The starting design is an 89-residue minibinder that lays one strand alongside a strand of its target, the 50S ribosomal protein L24e from the Asgard group, while its first and third helices rest on the surrounding surface.

Target sequence: MVGTQKCTFCGKDIEPGTGIAYVLTKDGSVHWFCSNKCKKARIDRKMRPRDTKWTKGFQKGGKAR

Starting design: SEDEIVERARREGRYVLWIDPAPDAPGAKPAVILFPPKADSADEMRREVRRRIREAARRNPAISPAKVRRAIRVGDSMADTHVARQAAQ

The two are predicted to dock like this:
Amino acid sequence: MVGTQKCTFCGKDIEPGTGIAYVLTKDGSVHWFCSNKCKKARIDRKMRPRDTKWTKGFQKGGKAR
Amino acid sequence: SEDEIVERARREGRYVLWIDPAPDAPGAKPAVILFPPKADSADEMRREVRRRIREAARRNPAISPAKVRRAIRVGDSMADTHVARQAAQ
Repeated sequence: MVGTQKCTFCGKDIEPGTGIAYVLTKDGSVHWFCSNKCKKARIDRKMRPRDTKWTKGFQKGGKAR
Repeated sequence: SEDEIVERARREGRYVLWIDPAPDAPGAKPAVILFPPKADSADEMRREVRRRIREAARRNPAISPAKVRRAIRVGDSMADTHVARQAAQ
């Protein structure tokens, strides 16, 4: 169930009992962040993981095999 | 500042519940709640978490009642998971 959470932005595992549980405005869903850096990137700067090089979701141009 | 609150929570082994205001409340600030990892039982943790959520909601009327109810459910789940994982250690 809620054993190991992954950071919504960078994709790293978050140790239970730490980090930030962010309750979203529309439906009350929860996004987890490992640090304030990731929360600010996702929420404040509205960055996407796929466009951000230091995340696990980063896509380098998308055409490479 | 919010950065300092989050960093302090990490050092103390506490975690942060962040609740955004309603989108139609310009200028409203989010509610940031520190959950205590230290509790003698899940019941105590749930009571404290709910109390803090309700207190924050009273201080921030821009947070809708529906979101408060959802935040309480999230807090209950986090408390149960936290206590269970501490007991497993």

Binder Val16 and Trp18 make the pairing, through backbone hydrogen bonds with target Gly19, Ala21 and Val23. Every structure and outcome here is a computed prediction, with no affinity measurement behind it. Each design is made from, and compared with, the best so far, called the parent; substitutions are always in the binder.

How does a design with Tyr15Glu and Arg70Pro fare? The loop tyrosine lies against target Gly17 and Thr18, and the arginine, in the third helix, meets target Gly28.

Prediction: It ranks worse, with no reliable placement on the target. Proline may disrupt the helix, though its effect cannot be separated from the glutamate's.

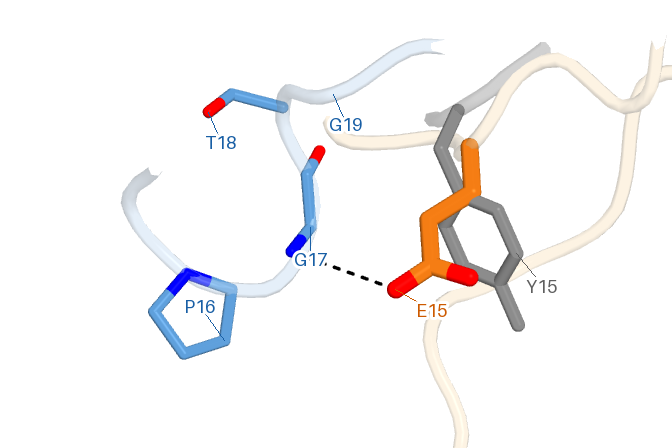
Tyr15Glu near target Gly17 and Thr18, with the old side chain gray, the new one orange and target residues blue. Only one of the repeated predictions is pictured each time, with dashes for its possible hydrogen bonds; only those that persist from model to model count as bonds in the text.

What happens with Val6Ala, Tyr15Thr and Leu17Glu? The first-helix valine touches target Ile20 and Asn36, the tyrosine target Gly17 and Thr18, and the strand leucine target Ala21.

Prediction: The design ranks worse, and its position is uncertain. Putting a charge against the target's nonpolar alanine is one plausible cost.

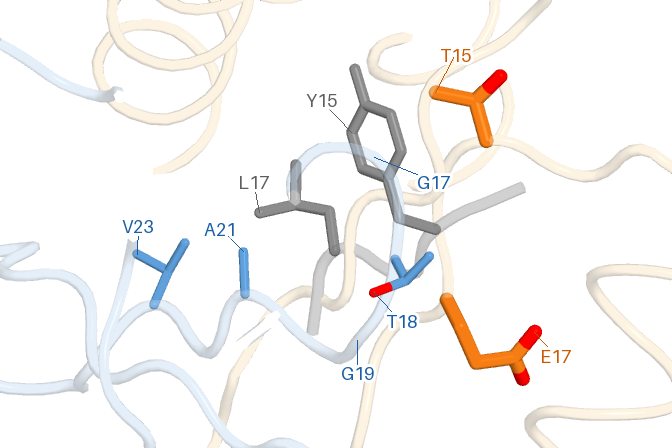
Tyr15Thr and Leu17Glu, overlaid on the parent's pose, near target Gly17, Thr18 and Ala21.

Where do Arg14Asn, Asp20Leu and Thr81Ile leave the design? The loop arginine grazes target Gly17 and Thr18, the aspartate just past the strand hydrogen-bonds to target Tyr22, and the third-helix threonine contacts target Val2.

Prediction: It ranks worse, and no dependable complex emerges. Leucine cannot make the aspartate's side-chain hydrogen bond, which may contribute.

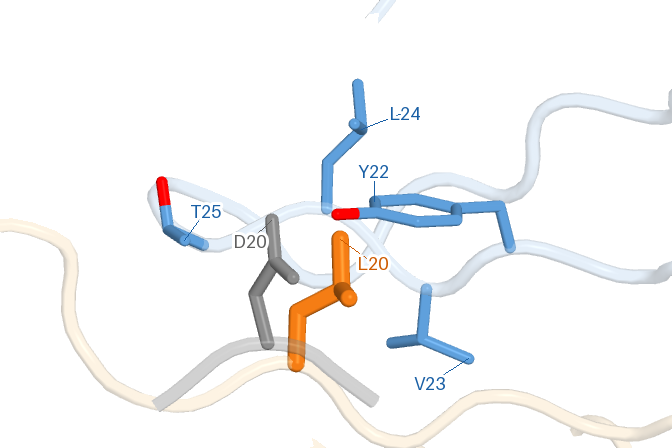
Asp20Leu, overlaid on the parent's pose, beside target Tyr22 through Thr25.

What follows from Asp3Trp with Val16Tyr? The first-helix aspartate forms a salt bridge with target Lys40 and a hydrogen bond to target Asn36; the valine pairs with the target strand and touches its Ile20.

Prediction: This pair ranks worse, leaving the binding arrangement unresolved. Tryptophan removes the charge needed for the salt bridge, and tyrosine might crowd the paired strands.

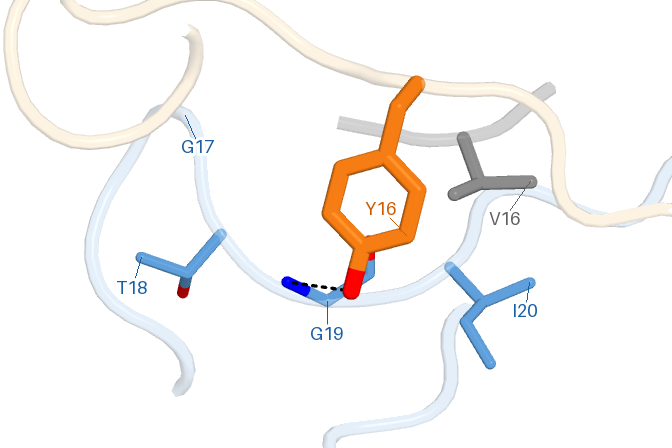
Val16Tyr near target Gly19 and Ile20.

How do Asp3His, Tyr15Ile and Asp20Asn do together? In the parent, the first position reaches target Asn36 and Lys40, the second target Gly17 and Thr18, and the third target Tyr22.

Prediction: The combination ranks worse and cannot be placed with confidence. Losing two carboxylates with polar partners could matter, but no substitution is isolated.

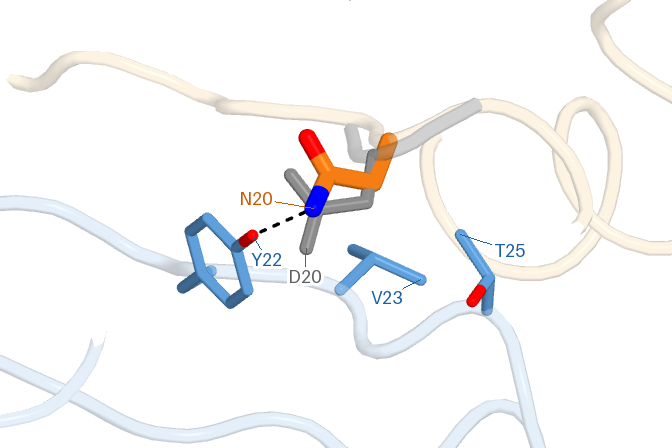
Asp20Asn beside target Tyr22, Val23 and Thr25.

What does Ile19Thr do alone? This strand isoleucine only brushes target Val23.

Prediction: Threonine ranks worse, without a trustworthy pose. So faint a contact explains little; perhaps a nonpolar side chain here supports the binder's own fold.

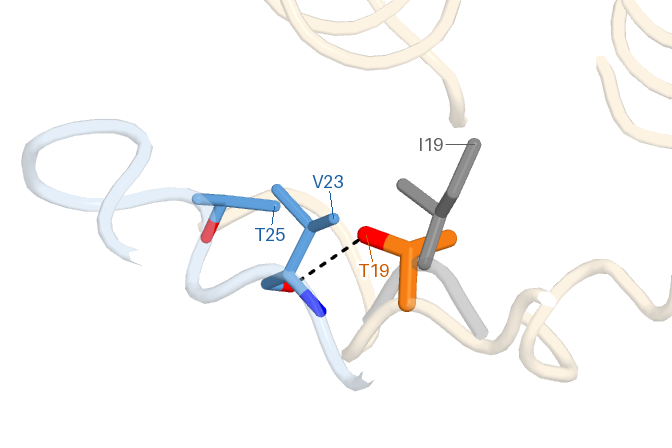
Ile19Thr near target Val23 and Thr25.

How does a design with Val6Glu, Ile19Val and Lys67Asn compare? The valine rests on target Ile20 and Asn36, the isoleucine skims target Val23, and the third-helix lysine leans on target Thr25.

Prediction: It ranks better and becomes the parent. Binder Glu6 lies against target Ser35 and Asn36, Val19 still skims target Val23, and Asn67 both touches and hydrogen-bonds to target Thr25. Elsewhere, binder Asp20 gains contact with target Leu24, while binder Val16 loses target Ile20. The short amide plausibly suits the polar threonine, although credit belongs to the substitutions as a group.

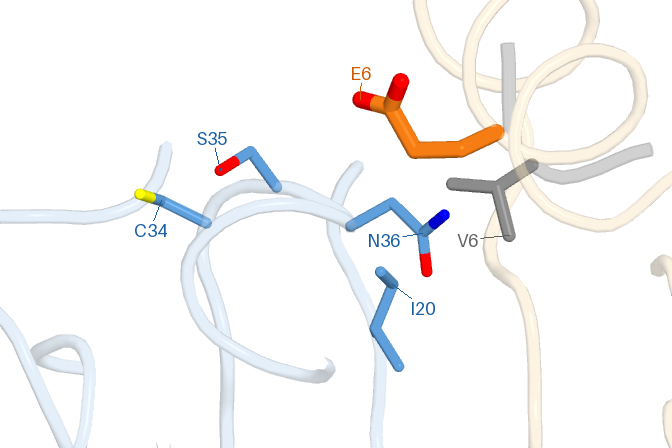
Val6Glu near target Ile20, Ser35 and Asn36.

What comes of Tyr15Asn with Val19Ala? In this parent the tyrosine hydrogen-bonds to the backbone of target Gly17 and covers target Gly17 through Gly19 and Trp32. The valine lightly touches target Val23.

Prediction: The design ranks far worse and has no credible pose. Asparagine may favor a different loop shape, or alanine may be too small to support the strand.

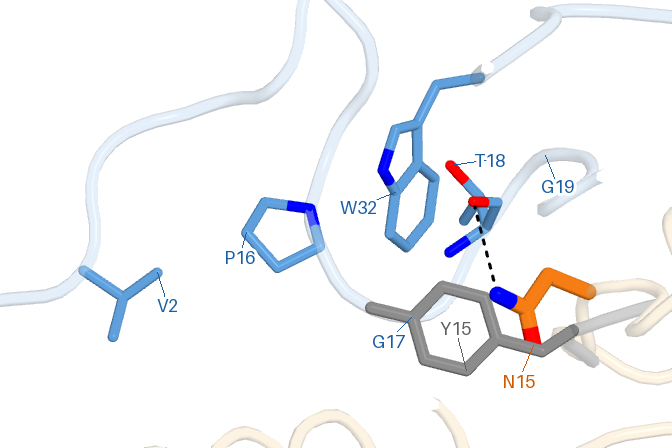
Tyr15Asn near target Gly17, Thr18, Gly19 and Trp32.

And Asn67Trp alone? The asparagine sits against target Thr25 and hydrogen-bonds to it.

Prediction: Tryptophan ranks far worse, with the binder's placement in doubt. Its bulky ring probably fits poorly beside this target loop and cannot reproduce the amide's bond.

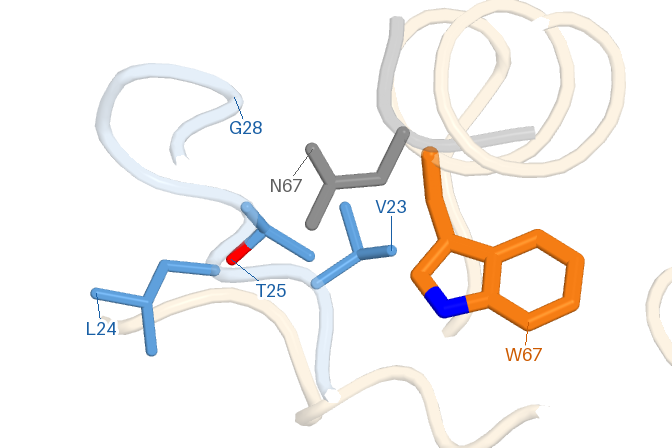
Asn67Trp near target Thr25 and Gly28.

How do Val19Ile and Asp20Thr fare? The valine grazes target Val23. The aspartate hydrogen-bonds to target Tyr22, uses its backbone to bond with target Val23 and Thr25, and nestles against target Tyr22, Leu24 and Thr25.

Prediction: Together they rank far worse, and the complex is uncertain. Threonine, branched and uncharged, may fit this network badly, though this design alone cannot assign the loss.

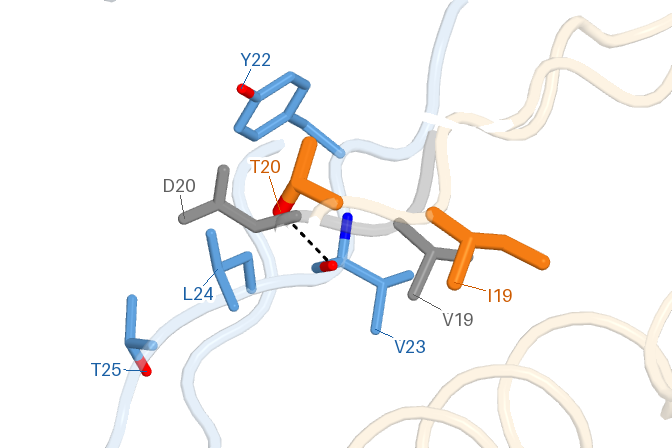
Asp20Thr and Val19Ile beside target Tyr22 through Thr25.

What is the effect of Arg70Leu? The arginine extends from the third helix to lie on target Val23 and Gly28.

Prediction: Leucine ranks far worse, yielding no reliable pose. Since leucine is comfortable in helices, arginine's reach or charge is probably what is missed.

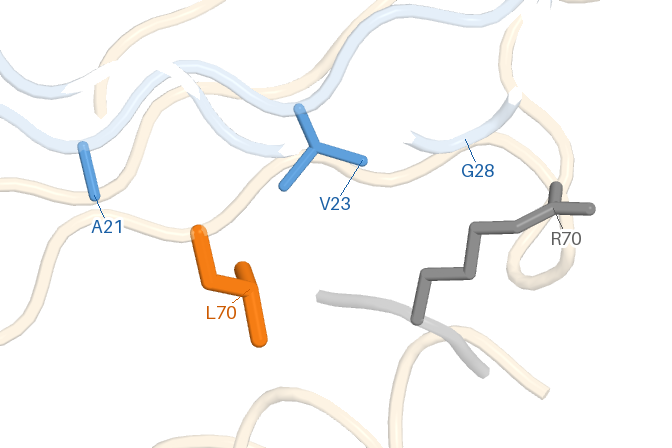
Arg70Leu, overlaid on the parent's pose, near target Ala21, Val23 and Gly28.

Where does Tyr15Pro rank? The tyrosine bonds to the backbone of target Gly17 and spreads over target Gly17 through Gly19 and Trp32.

Prediction: Proline ranks better and is carried forward, though it only brushes target Gly17 through Gly19. Binder His82 now hydrogen-bonds to the backbone of target Gly17, and binder Val74 reaches target Trp32. Binder Glu6, Trp18 and Asn67 lose their packing against target Ser35, Ile20 and Thr25, respectively. Proline may stiffen the loop entering the strand while leaving room for the third helix.

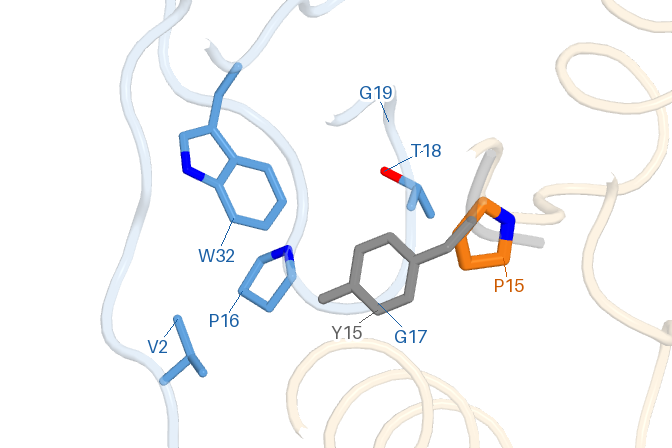
Tyr15Pro near target Gly17, Thr18, Gly19 and Trp32.

What happens with Asp20Ser and Met78Ala? The aspartate engages target Tyr22 through Thr25, now also bonding to that threonine's backbone. The third-helix methionine lies across target Ala21 and Trp32.

Prediction: This design ranks far worse. Binder Ser20 still bonds to target Val23 and Thr25 but loses target Tyr22, and Ala78 leaves target Ala21 and scarcely reaches target Trp32. These losses apparently outweigh new contacts from binder Pro15, Trp18 and Thr81 to target Gly17, Ile20 and Pro16, respectively.

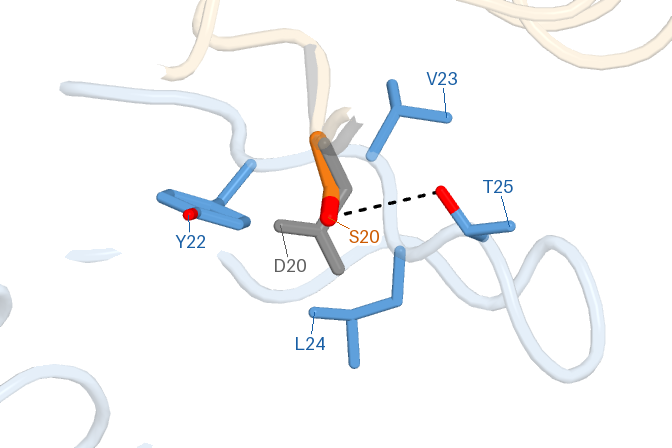
Asp20Ser beside target Tyr22 through Thr25.

What about Asp20Asn, Ala22Val and Met78Leu? The aspartate holds target Tyr22 through Thr25, the loop alanine skims target Thr25, and the methionine spans target Ala21 and Trp32.

Prediction: The trio ranks far worse. Binder Asn20 keeps its bonds to target Tyr22 and Val23 but releases target Leu24 and Thr25. Binder Val22 remains peripheral, and Leu78 retains only target Trp32. Binder Pro15 and Thr81 again pick up target Gly17 and Pro16. Even close substitutes may lack the aspartate's bonding pattern or the methionine's flexible reach.

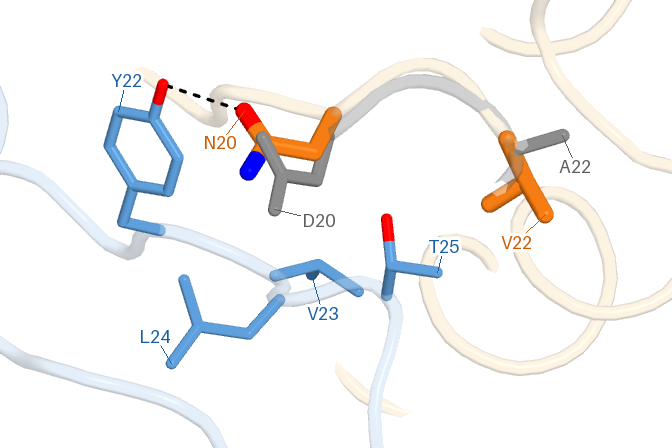
Asp20Asn and Ala22Val beside target Tyr22 through Thr25.

How does Val19Ile do by itself? The valine has only glancing contact with target Val23.

Prediction: It ranks about the same, so the parent keeps valine. Isoleucine makes the same faint contact, and either branched nonpolar residue seems adequate. This points to Asp20Thr as the likelier cause of the earlier paired loss, although the parent differs.

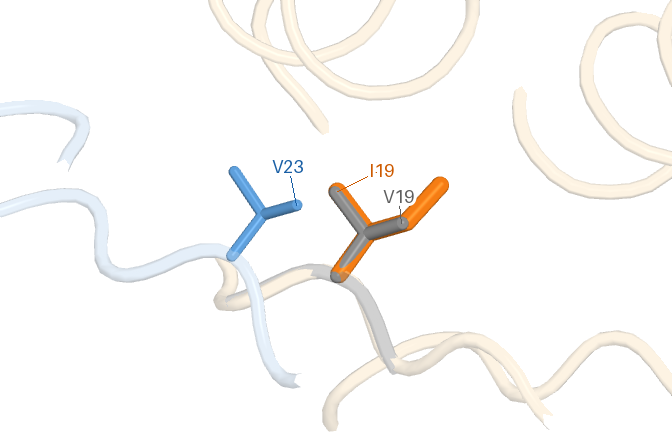
Val19Ile near target Val23.

What results from Glu6Val with Ala22Asp? The glutamate now rests on target Ile20 and Asn36, and the alanine grazes target Thr25.

Prediction: The design ranks better, and both substitutions are kept. Binder Val6 touches target Asn36, while Asp22 only grazes target Thr25. Binder Arg10 newly hydrogen-bonds to the backbone of target Cys34 and contacts target Ser35. Removing a glutamate one helical turn away may free that arginine, but neither substitution is tested alone.

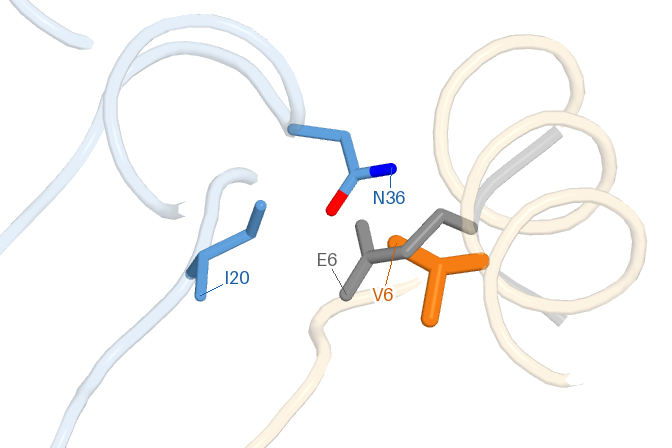
Glu6Val near target Ile20 and Asn36.

This last design is the best overall and ranks far better than the start, with a confidently predicted interface. It carries Tyr15Pro, Ile19Val, Ala22Asp and Lys67Asn, with position 6 back at valine.

Final design: SEDEIVERARREGRPVLWVDPDPDAPGAKPAVILFPPKADSADEMRREVRRRIREAARRNPAISPANVRRAIRVGDSMADTHVARQAAQ

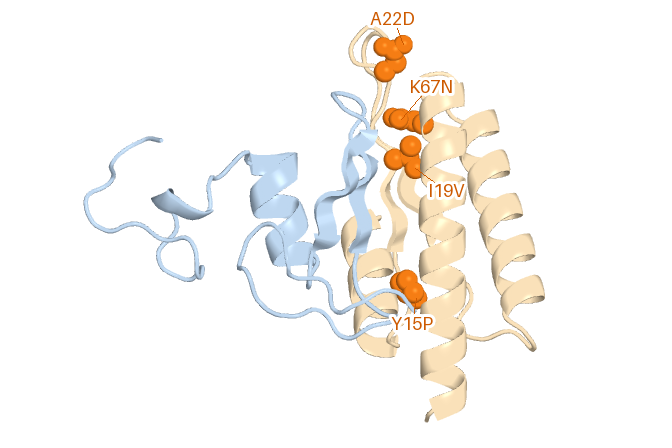
The final complex, with the target pale blue, the binder pale orange and side chains that differ from the start as orange spheres.

For this target, the predictions favor a binder strand that pairs through Val16 and Trp18 with target Gly19, Ala21 and Val23. Its side chains are hydrophobic: Leu17 on target Ala21, Trp18 on target Tyr22 and Lys39, and valine or isoleucine at position 19. Proline is preferred to tyrosine at binder position 15, and aspartate at 20 ties together target Tyr22 through Thr25.

In the binder's third helix, the favored residues are a small polar Asn67 for target Thr25, a long Arg70 for target Val23 and Gly28, and nonpolar Val74 and Met78 for target Trp32. Polar contacts complete the modelled interface: binder Asp3 and Arg85 form salt bridges with target Lys40 and Glu15, and binder Arg10 and His82 bond to the target's backbone.

The predictions argue most directly against threonine at binder position 19, tryptophan at 67 and leucine at 70. Every design replacing binder Asp3, Asp20 or Met78 also ranks worse, though always with other substitutions present.